# Fitting a nanobody to a bacterial PIN domain

The surface this nanobody covers is mostly helical, with a patch of hydrophobic side chains beside a run of glutamates. It belongs to a bacterial PIN domain-containing protein.

Target sequence: MRLVTEVVIDASALLAFLKGEERALNELEEILPKALISSVNFCEVATILGGLGMPKEIIEEVVEETVGKIVSFDDSQALIAADLRHLTKPYGLSLGDRACLALGLTYKLPVYTADKIWKKIDIDIPIELIR

Starting nanobody: QVQLVESGGGLVRPGGSLRLSCAASGSDLHFVLRGWYRQAPGKQRELVARISGTGRTRYADSVKGRFTISRDNAKNAVYLQMNSLKPEDTAVYYCNAIAISSVVEQYWGQGTQVTVSS

Co-folded model of the target and the binder:
């Protein structure tokens, strides 16, 4: 079964939307219901929201009601993320960033990010920058 | 300081309709979740409907197909259209909203009474 009209989103873009940043609100509102987020990036978002005082149950509800799906980071994605180190190390991308890109490669979907450095990466999926 | 103001409650016969409104005042906050809860006498407060910052909705099983939550971002308002009302829907209805700033903040309205009876 084919996933319908989806994108991948990183932690930075989701957080920008949740915090109400104007460009994120304007650009992501219609996209987020179709967005996949890696469970690794969910962990990053949950860490920040928890640090701001959000209870765990509310964190899960907020993210699930905002994005289309939280996707588990599995063995196949882990190998893709490992292979990405050569392309991403010069730009300082973390394991979480590579998990996001690996999800995009796995599903052949564009990746949305608030971090402009990602546009420099020579990778075989579209990188869309939140402006 | 943010205040949620509910309106639209009242007395209605079974099968009737009401439209609840909840407007936020005092700040231009982005709400990540908004919703309606209700509490009948002697019962715990329960979720009725929620709407996210992207417009995704969720309903309690007891109201699906009869109630519709919606929003108007320009007015920073959320609405609950209640159709085919039953005596079991009698309760105080509370608006709820969650925002993220330097901390996470949860807001509740004062409540509006809905009474469904002959």
């Amino acid at each position: 079964m084919r996933l319908v009209t989806e994108v991948v989103i990183d932690a930075s873009a989701l957080l920008a939307f949740l915090k109400g940043e104007e460009r994120a609100l304007n650009e992501l509102e219609e996209i987020l219901p179709k967005a996949l987020i890696s469970s690794v990036n969910f962990c990053e978002v949950a860490t920040i929201l928890g640090g701001l005082g959000m209870p765990k149950e509310i964190i899960e509800e907020v993210v699930e009601e905002t994005v289309g799906k939280i996707v588990s980071f599995d063995d196949s994605q882990a190998l893709i993320a490992a292979d990405l180190r050569h392309l991403t190390k010069p730009y300082g991308l973390s394991l979480g960033d590579r998990a996001c890109l690996a999800l995009g490669l796995t599903y052949k979907l564009p990746v949305y990010t608030a971090d402009k450095i990602w546009k420099k990466i020579d990778i075989d999926i579209p990188i869309e920058l939140i402006r | 300081q943010v205040q949620l103001v509910e309106s639209g409650g009242g007395l209605v016969r079974p099968g009737g309709s009401l439209r609840l409104s909840c407007a936020a005042s005092g700040s231009d906050l982005h709400f990540v979740l908004r919703g309606w809860y209700r509490q009948a006498p002697g019962k715990q407060r329960e979720l009725v409907a929620r709407i996210s910052g992207t417009g995704r909705t969720r309903y309690a099983d007891s109201v699906k197909g009869r109630f519709t939550i919606s929003r108007d971002n320009a007015k920073n308002a959320v609405y609950l259209q209640m159709n085919s009302l039953k005596p079991e829907d009698t309760a105080v209805y509370y608006c709820n909203a969650i925002a993220i700033s330097s901390v996470v903040e949860q807001y509740w309205g004062q409540g509006t009474q809905v009474t469904v009876s002959s």

Numbering is sequential along each chain, with no antibody scheme. The nanobody's CDR1 rests on the target's F17, L18 and V62, CDR2 faces E61 and E65, and CDR3 reaches L52 and M54. Each round changes the baseline, the best design so far. All structures and outcomes here are computed predictions, untested by experiment.

## 1. What do V32S, L33F and G53N do?

Together they are predicted to be very damaging. In the baseline, the binder's V32 and L33 in CDR1 lie against the target's L18, E61 and V62. Serine gives up hydrophobic surface and phenylalanine adds bulk, but the variant has no reliable pose, so the cause stays open.

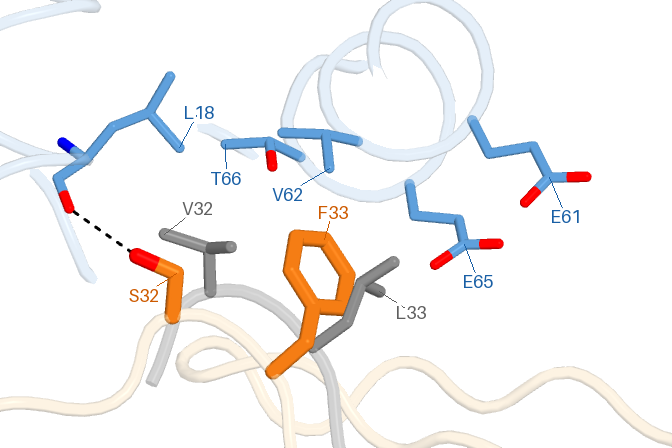
V32S and L33F near the target's L18, E61 and V62, with old side chains gray, new ones orange and target residues blue. The close-ups each come from a single predicted structure, whose polar contacts are dashed; only those that persist from model to model count as bonds in the text.

## 2. How do G53A and T54Y fare in CDR2?

This pair is expected to reduce affinity sharply. The binder's T54 nestles among the target's F17, L32, P33 and T66. Tyrosine hydrogen-bonds to the backbone of E65 and T66 but leaves F17 and L32, perhaps because its ring is too large. A53 only grazes F17, and the binder's R71 loses its salt bridge to E29.

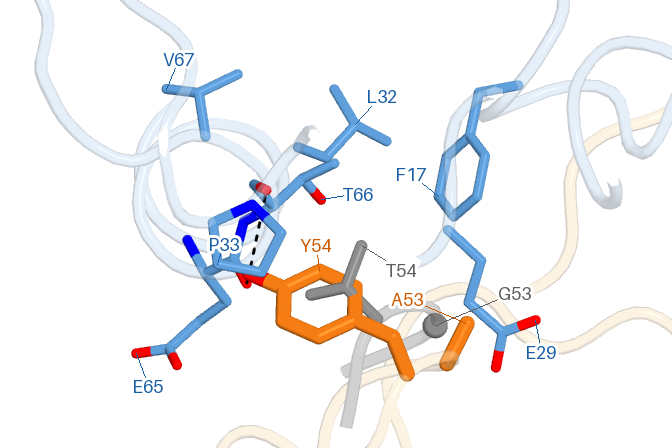
G53A and T54Y beside the target's F17, L32, P33 and T66.

## 3. What comes of L33V and S101I?

They are predicted to be tolerated, with no real gain, so the baseline stays. The shorter valine only brushes the target's V62 and E65, where leucine pressed against E61 and V62. In CDR3, S101 hardly reached the target's L52, and isoleucine finds no lasting partner.

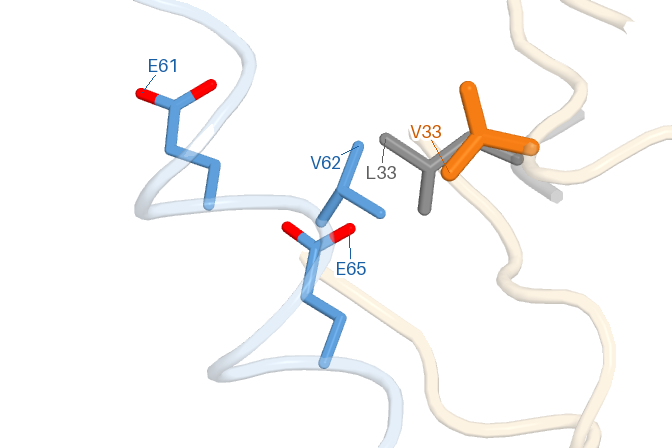
L33V opposite the target's E61, V62 and E65.

## 4. What happens with R56G and V104T?

Affinity is expected to rise greatly, and both changes enter the baseline. In CDR3, threonine keeps valine's backbone hydrogen bond with the target's L52 and its contact with M54, while its hydroxyl can account for new bonds to both residues' backbones. In CDR2, glycine trades arginine's bonds to the E64 and V67 backbone for a main-chain bond with E65. The binder's T54 also gains a bond to the backbone of T66. Either change could be responsible.

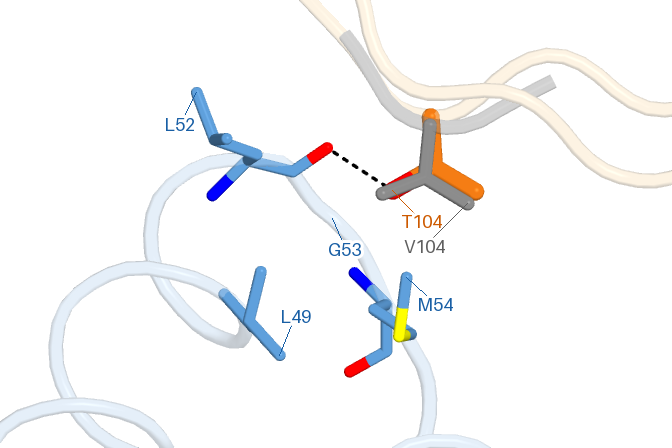
V104T beside the target's L52, G53 and M54.

## 5. Where do S52D and G56A lead?

A large loss of affinity is predicted, and no convincing pose emerges. The binder's S52 and G56 both hydrogen-bond to the backbone of the target's E65. Aspartate would put negative charge beside that glutamate, and alanine may restrict a turn that glycine allows.

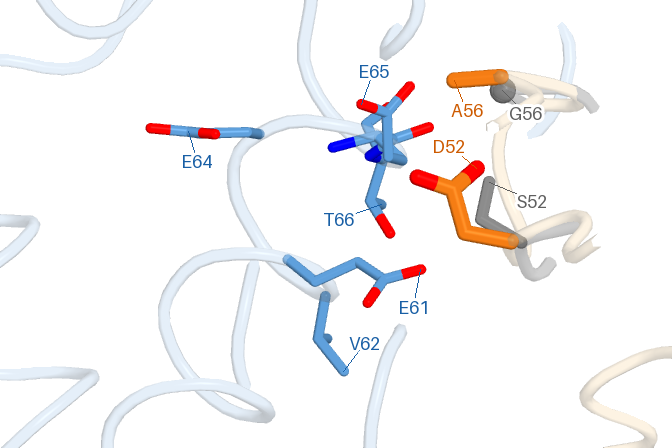
S52D and G56A near the target's E64, E65 and T66, with the variant laid onto the baseline pose.

## 6. What is the effect of T54S, I100G and T104S?

The combination is predicted to be severely harmful. Each change removes carbon that touched the target: the binder's T54 against F17 and L32, I100 against L18 and M54, and T104 against M54. The serines retain hydroxyls, so lost packing is a plausible cause, though the pose is too uncertain to tell.

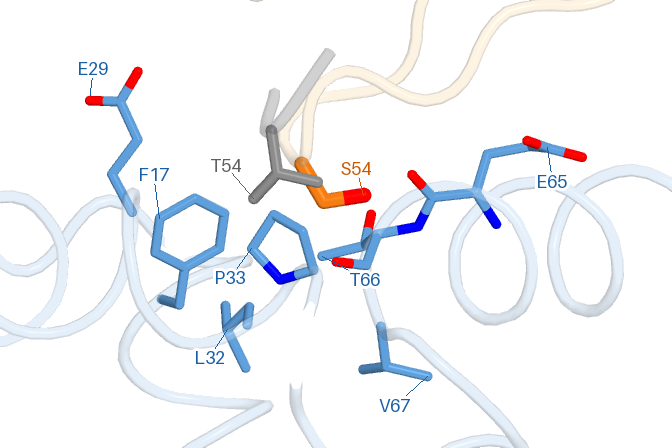
T54S among the target's F17, L32, P33 and T66, with the variant laid onto the baseline pose.

## 7. How does the binder respond to G53K and S102V?

These changes are expected to reduce affinity substantially. Both binder positions made only glancing contact before. Now K53 meets the target's E65, and V102 lies against L18, K19 and L49. The whole nanobody sits differently, however, so these contacts belong to another, less favored arrangement.

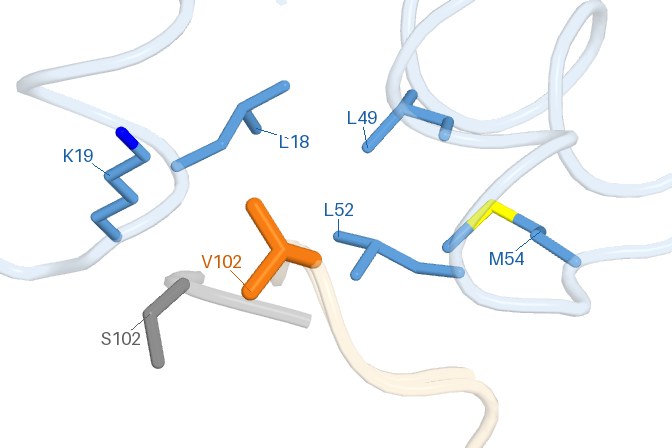
S102V near the target's L18, K19 and L49, with the old binder laid onto the new pose.

## 8. What about R50H and R58Y?

The prediction is strongly damaging, with no dependable pose. In the baseline's CDR2, R50 forms a salt bridge with the target's E61, and R58 pairs with E64 and E65. Tyrosine is neutral and histidine mostly so, which probably leaves this acidic stretch without the charge that complements it.

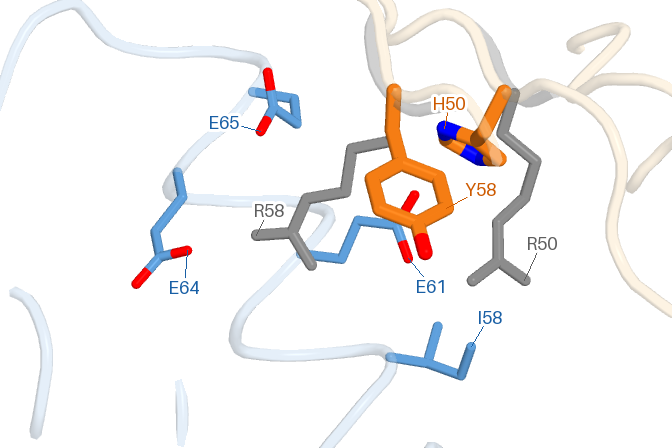
R50H and R58Y facing the target's E61, E64 and E65, with the variant laid onto the baseline pose.

## 9. What follows from G53A and T57A?

The pair is predicted to be advantageous and is carried forward. The binder's new methyl group at 53 settles against the target's F17, which glycine scarcely touched. Position 57 skims E65 before and after. The F17 contact is the likelier explanation, and the result suggests that tyrosine was the trouble in round 2.

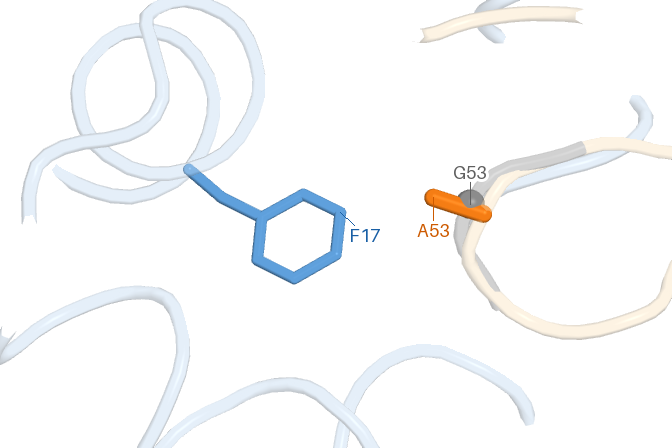
G53A next to the target's F17.

## 10. How do S52G and T54P play out?

They are expected to weaken binding considerably. Glycine loses serine's hydrogen bond to the backbone of the target's E65. Proline still touches F17, P33 and T66 but, lacking both hydroxyl and amide hydrogen, cannot donate threonine's bonds. The binder's G56 also lets go of E65, so the loop seems to lose its anchoring.

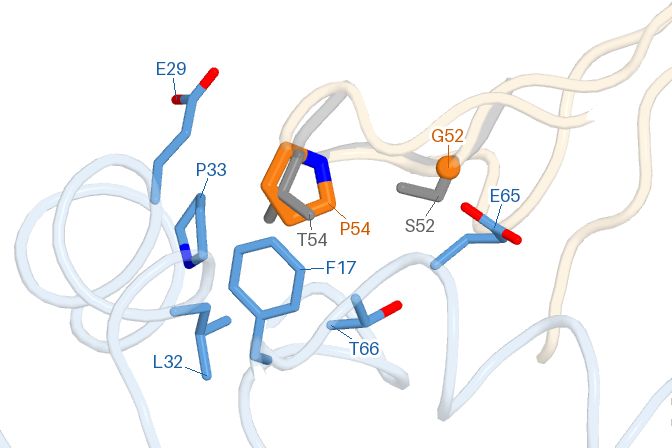
S52G and T54P near the target's F17, P33, E65 and T66.

## 11. What do R34M, S101T and S102E bring?

This set is predicted to be helpful and becomes the baseline. The contacts do not explain why. Neither M34 in CDR1 nor T101 in CDR3 steadily touches the target, E102 skims L52 as serine did, and the binder's R71 loses its salt bridge with E29.

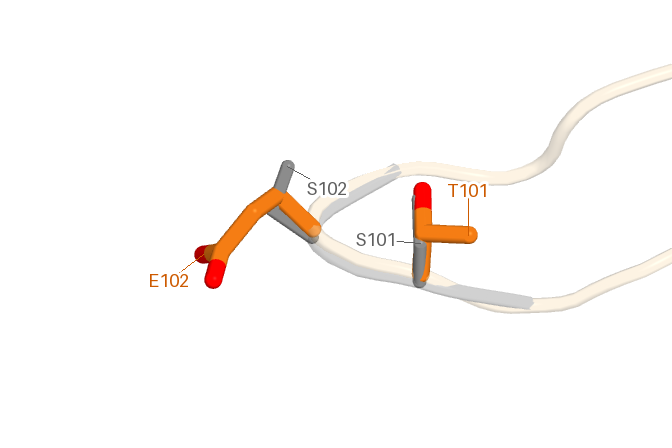
S101T and S102E, with no target residue close enough to be drawn.

## 12. How do L33Q and R50Y compare?

Together they are expected to reduce affinity. The binder's Q33 hydrogen-bonds to the target's E61 but gives up leucine's contact with V62. Y50 rests against E61 without arginine's salt bridge. The new hydrogen bond apparently cannot repay those losses.

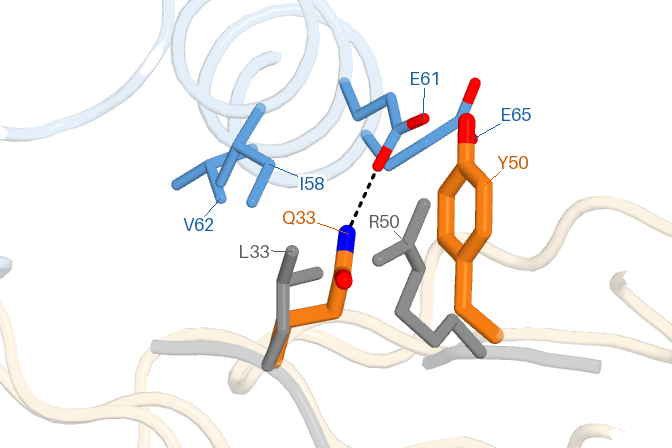
L33Q and R50Y around the target's E61 and V62.

## 13. What results from S52E and A53V?

The predicted effect is very harmful. The binder's E52 hydrogen-bonds to the target's T66 but drops serine's bond to the E65 backbone and brings like charges together. V53 touches E29 as well as F17. Meanwhile the binder's H30 loses its packing on F17 and L18, suggesting that the larger side chains push CDR1 aside.

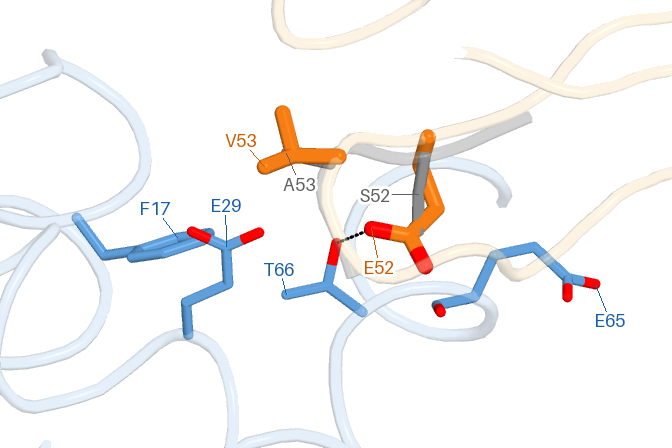
S52E and A53V beside the target's F17, E29, E65 and T66.

## 14. How do L33G, A57S and T104G perform?

A steep drop in affinity is expected. The binder's G33 and S57 make no lasting target contact. G104 keeps the main-chain bond with the target's L52, but threonine's additional hydrogen bonds and its packing on M54 disappear. The two glycines remove the most contact and are the likelier culprits.

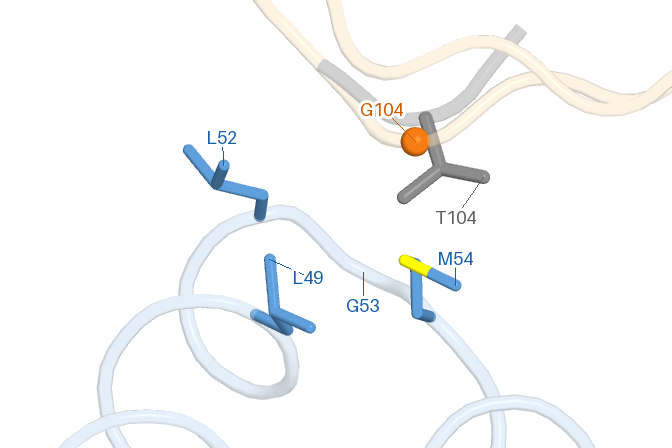
T104G alongside the target's L52, G53 and M54.

## 15. What happens with L33A and I100L?

This pair is predicted to be damaging, leaving the baseline in place. The binder's L100 keeps isoleucine's contacts with the target's L18 and M54 and adds L49. However, A33 hardly reaches V62, the binder's H30 slips off L18, and T54 loses its packing on T66. Shortening position 33 may outweigh any gain at 100.

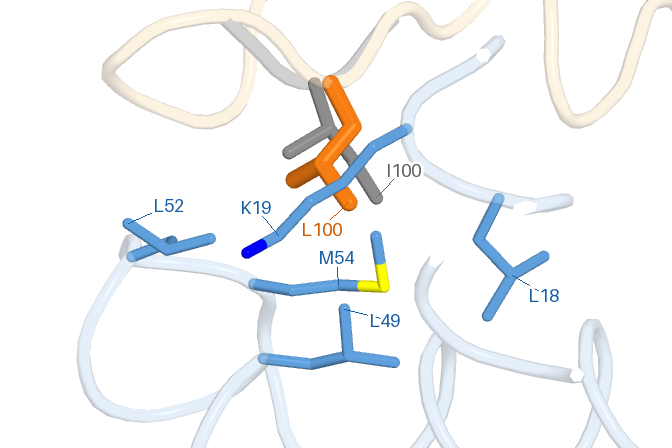
I100L near the target's L18, L49 and M54.

## What does this target want from a binder?

The best design comes from round 11 and carries R34M, G53A, R56G, T57A, S101T, S102E and V104T. Its modelled interface is confident, and it is predicted to bind far better than the starting nanobody.

Final nanobody: QVQLVESGGGLVRPGGSLRLSCAASGSDLHFVLMGWYRQAPGKQRELVARISATGGARYADSVKGRFTISRDNAKNAVYLQMNSLKPEDTAVYYCNAIAITEVTEQYWGQGTQVTVSS

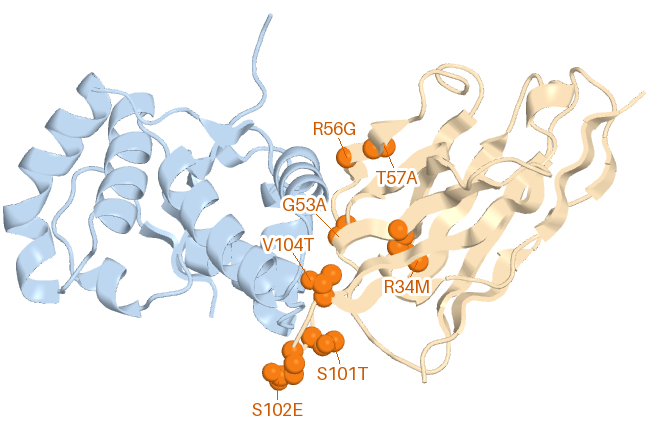
The final complex, with the target pale blue, the binder pale orange and side chains that differ from the start as orange spheres.

Changes always came in groups, so preferences at single positions are inferences. Over the target's hydrophobic patch, the predictions favor the binder's H30 against F17 and L25, V32 against L18 and V62, and I100 against L18 and M54. Position 33 suits a medium aliphatic side chain, with leucine retained and valine tolerated.

Along the target's acidic helix, they favor arginines at binder positions 50 and 58, and compact residues that let CDR2 hydrogen-bond to the backbone of E65 and T66: S52, T54 and G56. Alanine at 53 adds contact with F17. In CDR3, threonine at 104 combines packing on M54 with hydrogen bonds to the target's backbone.

The predictions argue against acidic residues at 52, bulky ones at 53 or 54, replacing the arginines at 50 and 58, and trimming the side chains that cover the hydrophobic patch down to glycine or alanine.